This tutorial concerns a small three-helix binder and its target, a response regulator receiver domain from Nitrosomonas. Such domains commonly act as switches in bacterial signaling. The structures and binding effects described here are all computed; none has been measured in a laboratory.

The target chain: MTARIAHVDDDSDIREAVEQILRKNGYEVQSYVSMQDFIDSLQNDANRPDLAILDVMVESMDAGLTAYAQIHKRYPQIQTIFLTSLGDMIRPYFEDGSHEWVCIMEKPVEPVSLLATINDRLKRREK

The starting binder: SDAEPLGVMTLLHLANLIKGARKGEDLDKVFEELIRVVRRIAKELGVKEIEKFLEELREIFKRFLRRLQ

Predicted complex (target, then binder):
């Protein structure tokens, strides 16, 4: 069974690069320009991902938080990787132990690190 | 819990607001605006003890401000 990954980023070069990396490594990936496009896709349950890679800064604060709340309400157990250039600022306040559904990765993301993190997060669902 | 992903997203937006703050901008006003949005969304998600959650965010905000100094 092939894991499905959703990827949200407004940079077309990043979307293409991430898609190539993930597909070469056996994942099904669907990319979205925005959180709203991702939410809209979930009206069809066949688009439900096992894991989402989100660049949450693609939208305004209100829009981004509202969009995430809608996704989490419908699919509370989707594993989430947040990509951020702000990881240094928040890591001390976020890493207070094991987080069941969320982790943070600092941009720019190295392919090997991304693949290892995805594999680790997907295995958490199997336990 | 339902609050964990909201908390992470909130911290990311808070960090972005602080990093993007212009000299002379009233960061207390910006933070209170963030709190209003988070309170609304926390109610939509049914987060228990919304005020405890917001108090934790306020302590984090104070820590960010000290790092800006």
């Amino acid at each position: 069974m092939t894991a499905r990954i959703a990827h949200v980023d407004d940079d077309s070069d990043i979307r293409e690069a991430v898609e190539q990396i993930l597909r070469k490594n056996g994942y099904e990936v669907q990319s979205y320009v925005s959180m709203q496009d991702f939410i809209d896709s979930l009206q069809n349950d066949a688009n439900r991902p096992d894991l989402a890679i989100l660049d949450v800064m693609v939208e305004s604060m209100d829009a981004g938080l509202t969009a995430y709340a809608q996704i989490h309400k419908r699919y509370p157990q989707i594993q989430t990787i947040f990509l951020t250039s702000l990881g240094d600022m928040i890591r001390p306040y976020f890493e207070d132990g094991s987080h069941e559904w969320v982790c943070i990765m600092e941009k720019p993301v190295e392919p090997v690190s991304l693949l290892a993190t995805i594999n680790d997060r997907l295995k958490r669902r199997e336990k | 819990s339902d609050a964990e992903p909201l908390g992470v997203m909130t911290l990311l937006h808070l960090a972005n607001l602080i990093k993007g703050a212009r000299k002379g901008e009233d960061l207390d006003k910006v933070f209170e605006e963030l709190i209003r949005v988070v309170r609304r969304i926390a109610k939509e998600l049914g987060v228990k003890e919304i005020e405890k959650f917001l108090e934790e965010l306020r302590e984090i905000f104070k820590r960010f401000l000290r790092r800006l100094q």

The binder's first helix holds the residues from A3 to K19 discussed below, the second holds those from E33 to L45, and the third holds F53, I60 and R63. How does this design sit on the target? The model gives no placement it can trust, so no contact can be assigned to any side chain yet. Each step below tries its changes on the baseline, the best design so far.

## Step 1: M9 and L45

Q: If M to R at position 9 and L to F at position 45 were the only differences from the baseline, would predicted binding remain the same?

A: No, it would decrease. M9 is a greasy residue on the first helix, and R puts a positive charge there; L45, on the second, becomes a bulky aromatic. Neither version has a trustworthy placement, so contacts cannot explain the drop or divide the blame. The baseline stays as it is.

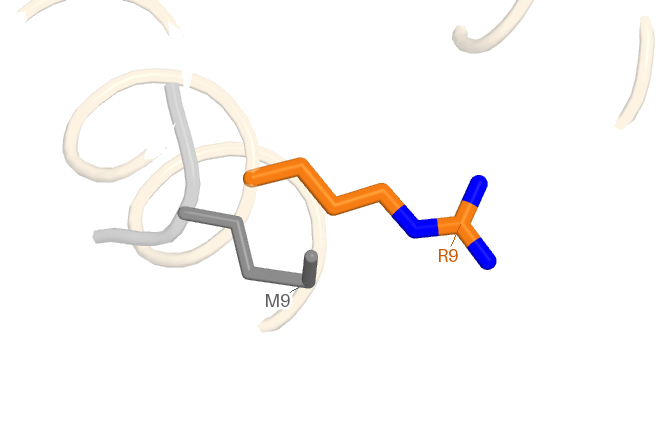
M to R at position 9, with the old binder laid onto the new pose, the old side chain gray and the new one orange; no target residue, which would be blue, is close enough to be drawn. Dashes in these pictures mark polar contacts in a single prediction; some don't hold up in repeat predictions, and the text doesn't count them.

## Step 2: L6 and H13

Q: Is the variant with L to Y at position 6 and H to R at position 13 a weaker or stronger partner for the target?

A: Weaker, the model predicts. Both positions lie on the first helix. Y adds a ring and a hydroxyl where L was purely greasy, while R brings a longer, charged side chain in place of H. With no reliable placement before or after, the cause stays open. Neither change is kept.

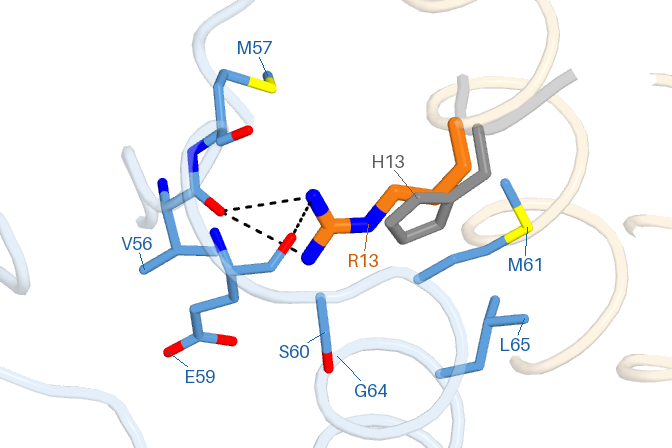
H to R at position 13, with target residues V56, M57, E59, S60, M61, G64 and L65 drawn.

## Step 3: V8 and I41

Q: Does the pairing of V to I at position 8 with I to V at position 41 improve binding, or is it a liability?

A: Neither; it's predicted to be neutral. One greasy side chain grows slightly on the first helix and another shrinks slightly on the second, so the chemistry hardly changes. The binder still has no dependable position on the target, and the baseline is unchanged.

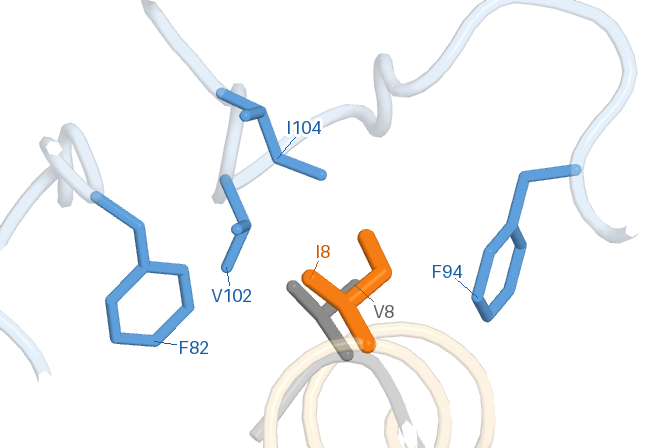
V to I at position 8, with target residues F82, F94, V102 and I104 drawn.

## Step 4: I41 again

Q: How's binding affected by I to T at position 41?

A: It isn't, really, according to the prediction. T is smaller than I and carries a hydroxyl, so this second-helix position becomes more polar. That might matter if I41 were known to be buried against the target, but no trusted placement shows where it points. The baseline keeps I41.

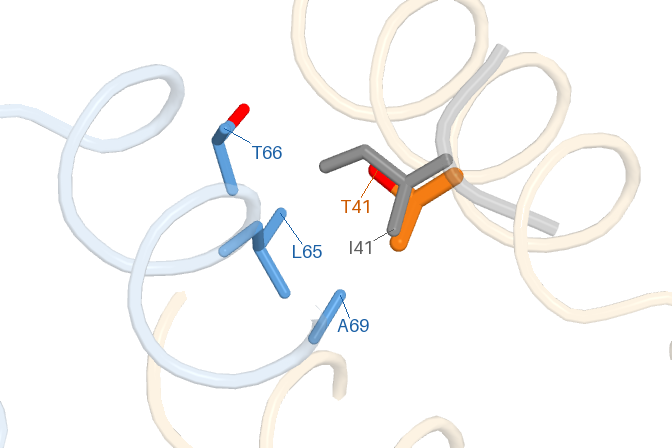
I to T at position 41, with target residues L65, T66 and A69 drawn.

## Step 5: V37 and E44

Q: If V to G at position 37 and E to M at position 44 were the only differences from the baseline, would predicted binding stay the same?

A: No, it would decrease. Both residues are on the second helix. G has no side chain and tends to loosen helices, which may contribute; M replaces a negative charge with a greasy chain. The two arrive together and no contacts are resolved, so neither can be singled out. Both are dropped.

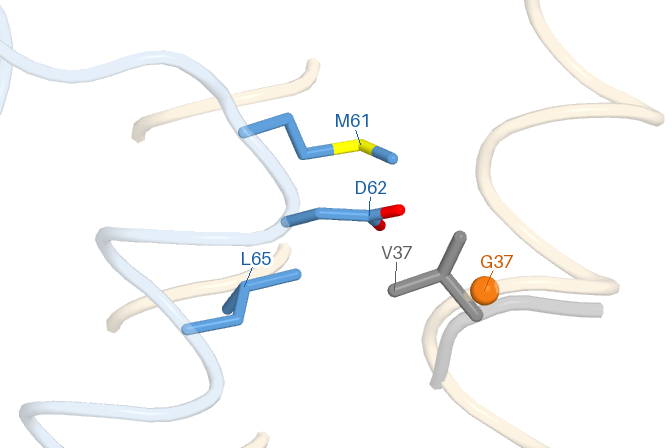
V to G at position 37, with target residues M61, D62 and L65 drawn.

## Step 6: L34 and I41

Q: Is the variant with L to V at position 34 and I to L at position 41 a stronger or weaker partner?

A: Weaker, by prediction. These second-helix changes keep both side chains greasy, altering only size and shape, so lost greasiness is not an obvious culprit. Without a settled placement, the contacts offer no explanation. The baseline retains L34 and I41.

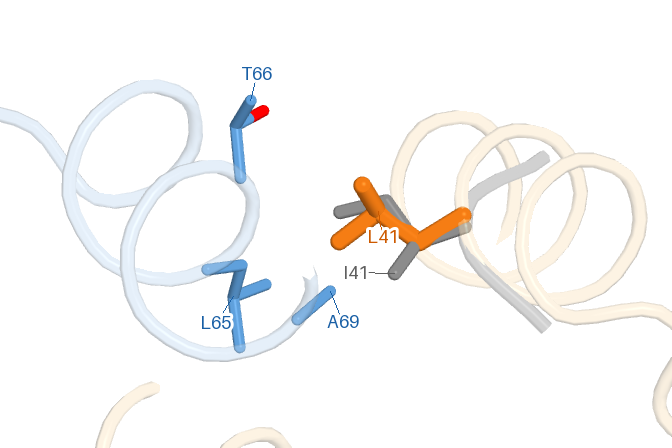
I to L at position 41, with target residues L65, T66 and A69 drawn.

## Step 7: K19

Q: Is K to D at position 19 a liability, or does it improve binding?

A: Neither; the predicted effect is neutral. This change reverses the charge near the end of the first helix, yet the outcome barely moves. No reliable contact is seen with either residue, so the model gives no sign that the positive charge is needed. K19 stays.

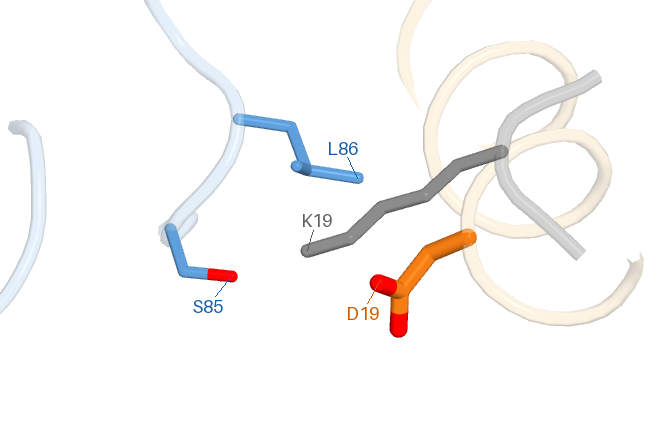
K to D at position 19, with target residues S85 and L86 drawn.

## Step 8: A3 and A15

Q: How's binding affected by A to S at position 3 together with A to V at position 15?

A: Positively, and by a large margin in the prediction. The binder now has a confident placement. S3 only grazes the target's E100, while V15 rests against V56 and L86. V is larger and greasier than A, so it plausibly fills space beside those greasy residues, though the pair was not separated. Both changes are carried forward, and later contacts can be compared with a trusted pose.

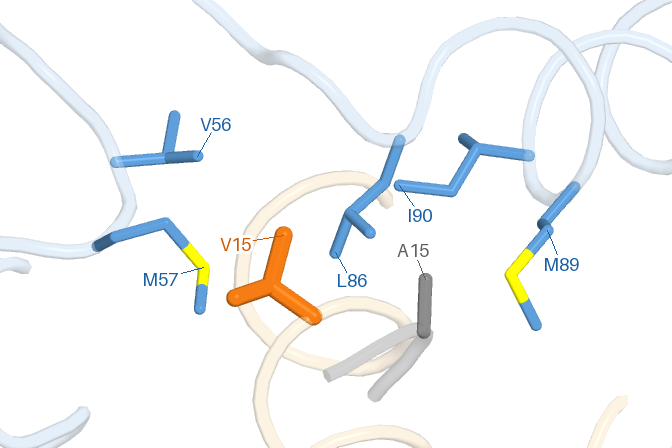
A to V at position 15, with target residues V56, M57, L86, M89 and I90 drawn.

## Step 9: F53 and R63

Q: If the baseline changed only by F to W at position 53 and R to E at position 63, would its predicted binding remain the same?

A: No, it would decrease. On the third helix, F53 and its replacement W53 both merely brush H99. R63 lies against Y93 and forms a salt bridge with D96; E63 keeps the Y93 contact but loses the bridge. Two negative charges would be expected to repel, a likely part of the loss. Elsewhere, S3, P5 and L12 gain contacts with W101, Y68 and G64, while V15 loses V56. The baseline keeps F53 and R63.

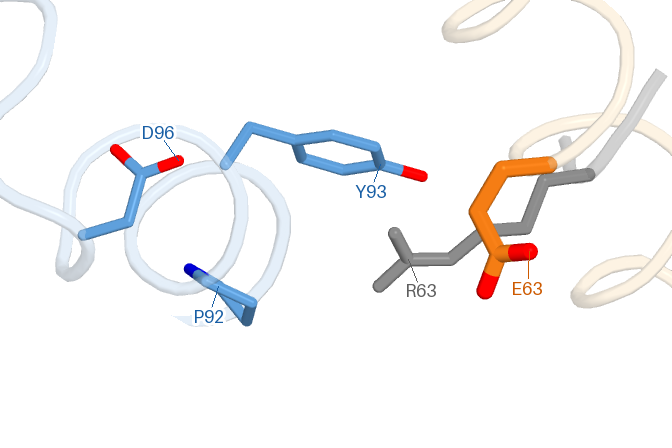
R to E at position 63, with target residues P92, Y93 and D96 drawn.

## Step 10: I41 to a charged residue

Q: Is the variant with I to K at position 41 a weaker or stronger partner for the target?

A: Weaker, and the predicted drop is large. In the baseline, I41 nestles against L65 and A69 on a target helix. With K41 the model no longer finds a trustworthy placement. A likely reason is that a charged chain suits this greasy patch poorly. I41 remains.

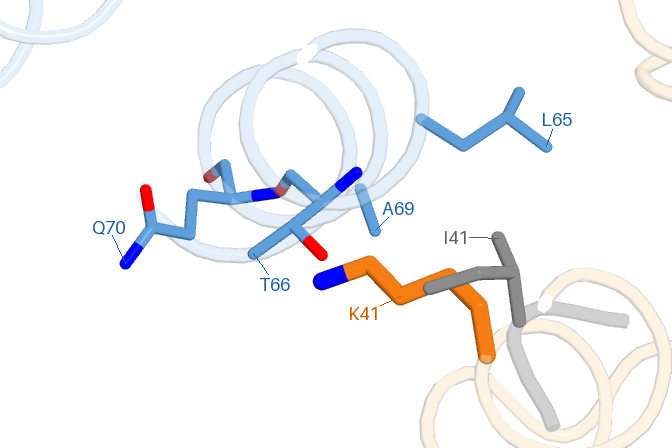
I to K at position 41, laid onto the earlier design's pose, with target residues L65, T66, A69 and Q70 drawn.

## Step 11: S3 and T10

Q: Does combining S to K at position 3 with T to F at position 10 improve binding, or is it a liability?

A: It's a liability, with a large predicted loss. S3 lightly touches E100, and T10 sits against F94. Both contacts vanish along with the confident placement. K opposite E100 might have seemed favorable by charge, and F beside F94 by aromaticity, so the old contacts do not explain the result. The baseline is unchanged.

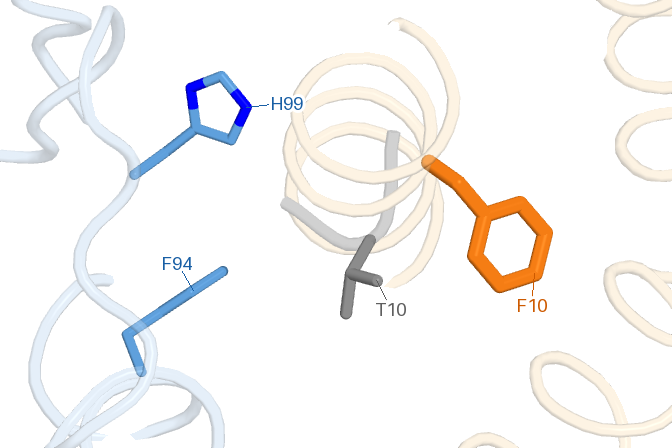
T to F at position 10, with target residues F94 and H99 drawn.

## Step 12: V8

Q: How's binding affected by V to L at position 8?

A: Negatively, and strongly so in the prediction. V8 lies against Y68 and F82, but L8 has no dependable placement. L is just as greasy, so lost greasiness cannot be the reason; its different size and shape may fit less well. The earlier neutral change to I came with another change and before any trusted pose, so it does not settle the matter. V8 is retained.

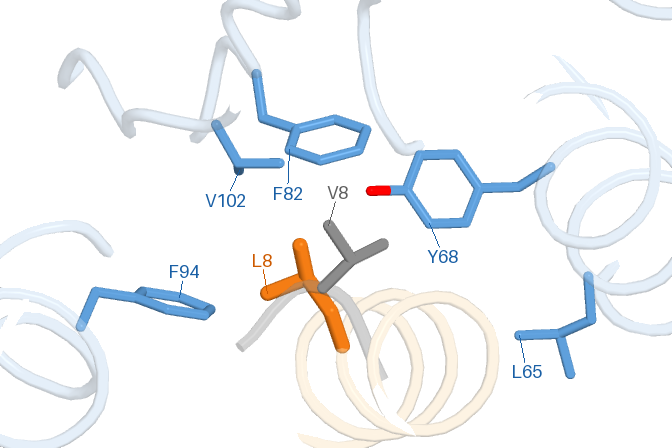
V to L at position 8, with target residues L65, Y68, F82, F94 and V102 drawn.

## Step 13: M9

Q: If M to N at position 9 were the only difference from the baseline, would predicted binding be unchanged?

A: No, it would decrease greatly. M9 rests against L65 in the baseline, and the confident placement disappears with N9. N is shorter and polar, so it probably makes a poorer neighbor for greasy L65. The weaker result with R at this position, though paired with another change, points the same way. M9 stays.

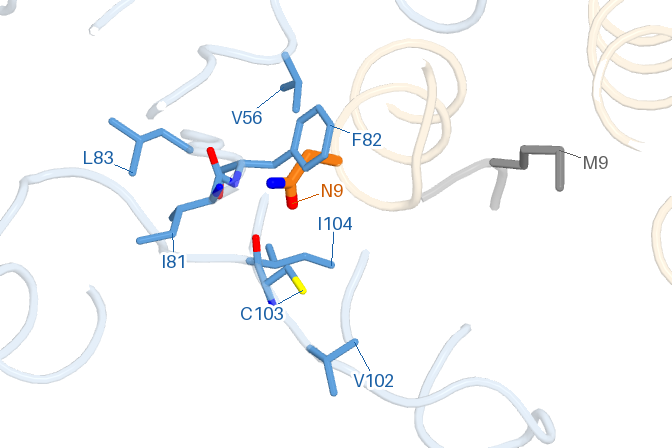
M to N at position 9, laid onto the earlier design's pose, with target residues V56, I81, F82, L83, V102, C103 and I104 drawn.

## Step 14: I41 and I60

Q: Is the variant with I to T at position 41 and I to V at position 60 a stronger or weaker partner?

A: Weaker, by a large predicted margin. I41 touches L65 and A69, while I60 on the third helix touches Y93. The trusted placement and its contacts are lost. T's polarity may hurt at position 41, but T alone was neutral before the binder had a confident pose, and I60 changes here too. The blame remains shared, and neither change is kept.

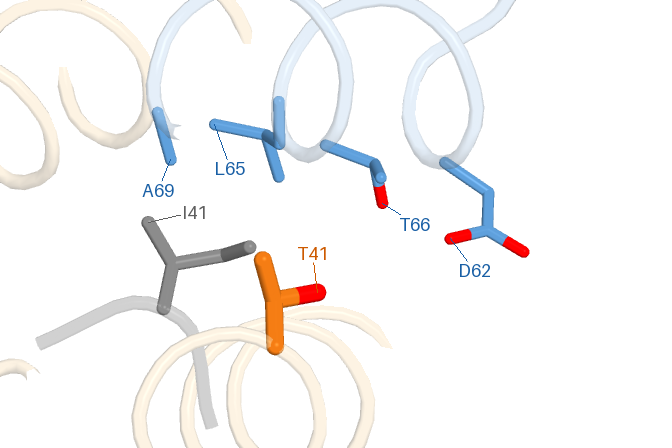
I to T at position 41, with target residues D62, L65, T66 and A69 drawn.

## Step 15: L34

Q: Does L to F at position 34 improve binding, or is it a liability?

A: It's a liability, and the predicted loss is large. L34 leans against M61 from the second helix; F34 has no reliable placement. Both residues are greasy, so the larger ring may simply be too bulky here. The baseline keeps L34.

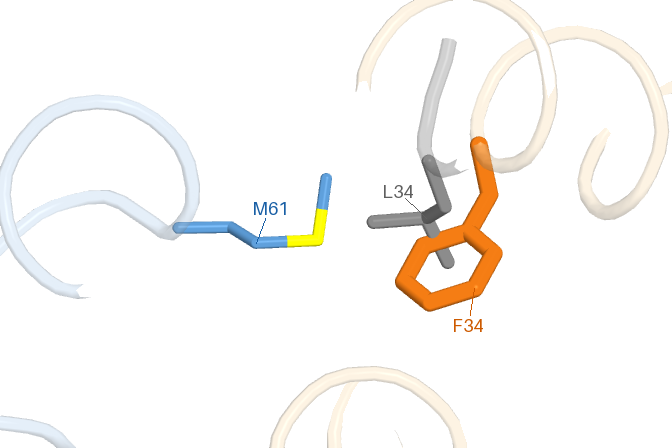
L to F at position 34, with target residue M61 drawn.

## Step 16: N16

Q: How's binding affected by N to Y at position 16?

A: Positively, in the model's prediction. N16 touches M61. Y16 keeps that contact, adds S60, and its side chain hydrogen-bonds to the backbone of V58. A large ring with a polar hydroxyl plausibly suits this mixed surface. P5 also gains Y68, V37 gains M61 and L45 gains K73. Y16 joins the baseline.

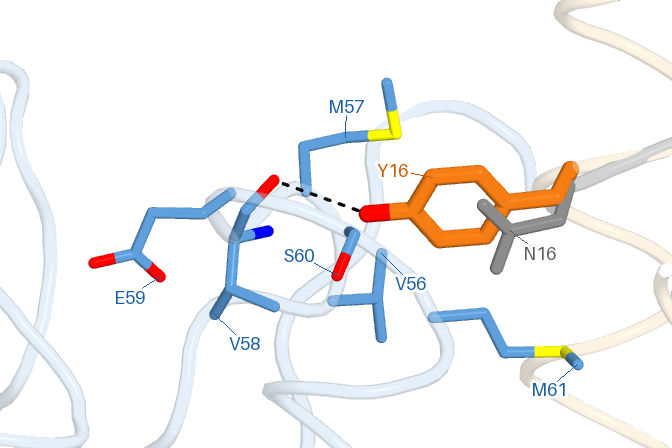
N to Y at position 16, with target residues V56, M57, V58, E59, S60 and M61 drawn.

## Step 17: L12 and H13

Q: If L to Y at position 12 and H to F at position 13 were the only differences from the baseline, would predicted binding remain the same?

A: No, it would increase. L12 touches V56, M61 and L65; Y12 keeps these and adds G64 and F82, perhaps because its side chain is larger. Position 13 only skims M61 before and after. Y16 shifts its hydrogen bond from the backbone of V58 to that of V56 and now touches V56, while I41 gains T66. P5 loses Y68 and L11 loses I90. The changes are not separated, and both enter the baseline.

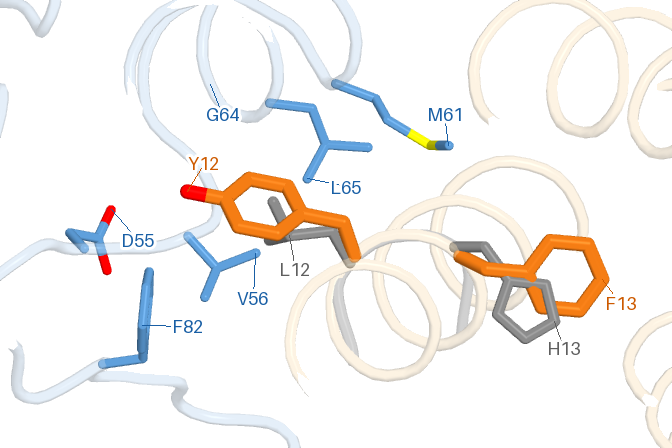
L to Y at position 12 and H to F at position 13, with target residues D55, V56, M61, G64, L65 and F82 drawn.

## Step 18: P5 and F13

Q: Is the variant with P to F at position 5 and F to L at position 13 a weaker or stronger partner?

A: Weaker, it is predicted. P5 sits against H72, whereas F5 only skims Y68; L13 loses F13's faint touch on M61. E4's salt bridge with R121 also disappears, a plausible cost, as does L14's contact with F94. Y16 gives up V56 but gains M57 and a side-chain hydrogen bond to the backbone of M61, which E33 now touches too. The baseline keeps P5 and F13.

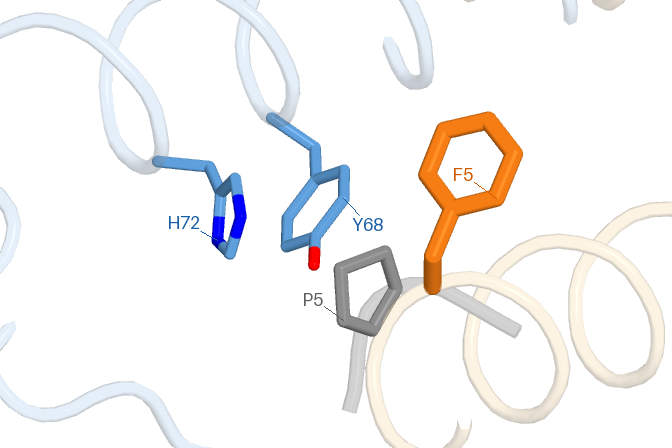
P to F at position 5, with target residues Y68 and H72 drawn.

## Step 19: K19 to a greasy residue

Q: Does K to L at position 19 improve binding, or is it a liability?

A: Neither; it's predicted to be neutral. K19 and L19 both rest against M57, so the contact survives the loss of charge. That fits the earlier neutral result with D, although D was tried before a trusted pose existed. K19 stays.

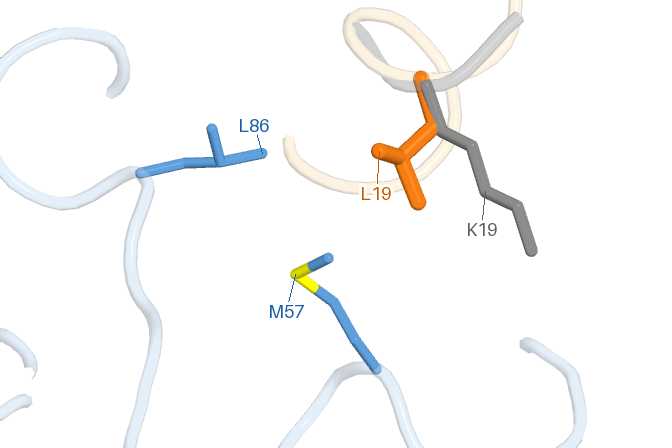
K to L at position 19, with target residues M57 and L86 drawn.

## What this target wants

The best design overall is the one formed at step 17, with S3, Y12, F13, V15 and Y16 replacing the original residues. Its predicted binding is far better than the starting design's, and its placement is confident.

The final binder: SDSEPLGVMTLYFLVYLIKGARKGEDLDKVFEELIRVVRRIAKELGVKEIEKFLEELREIFKRFLRRLQ

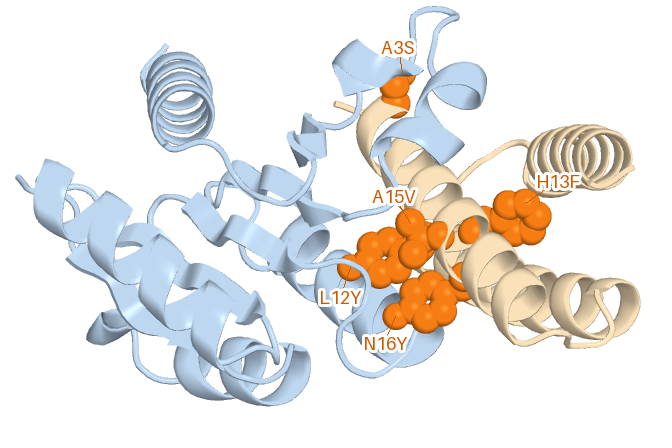
The whole final complex, with the target pale blue, the binder pale orange and the side chains that differ from the start shown as orange spheres.

The predictions favor a first helix that carries most of the interface. V8, L11 and V15 offer greasy side chains to a patch including V56, F82 and L86, and M9 meets L65. At position 8, V is favored over L; at position 9, the polar N is disfavored. V15 arrived with S3, so its benefit is likely but not isolated.

Aromatic residues with a hydroxyl look useful in the middle of this helix. Y16 has the clearest support: it was tested alone, touches V56, S60 and M61, and hydrogen-bonds to the backbone of V56. Y12 makes broad contact from V56 to F82, but its gain was shared with F13.

On the second helix, the predictions favor I41 against L65 and T66, and L34 against M61. A charge at 41 or a bulkier ring at 34 is best avoided. Charged partners also appear at the edges: E4 with R121, R40 with D62, and E44 with K73. These pairings are sensible to preserve, though none was tested alone.

On the third helix, I60 and R63 meet Y93, and R63's side chain hydrogen-bonds to the backbone of P92. Reversing R63's charge is a risk, though it was tested only alongside another change. Position 19 appears tolerant, so it is a reasonable place to vary the sequence.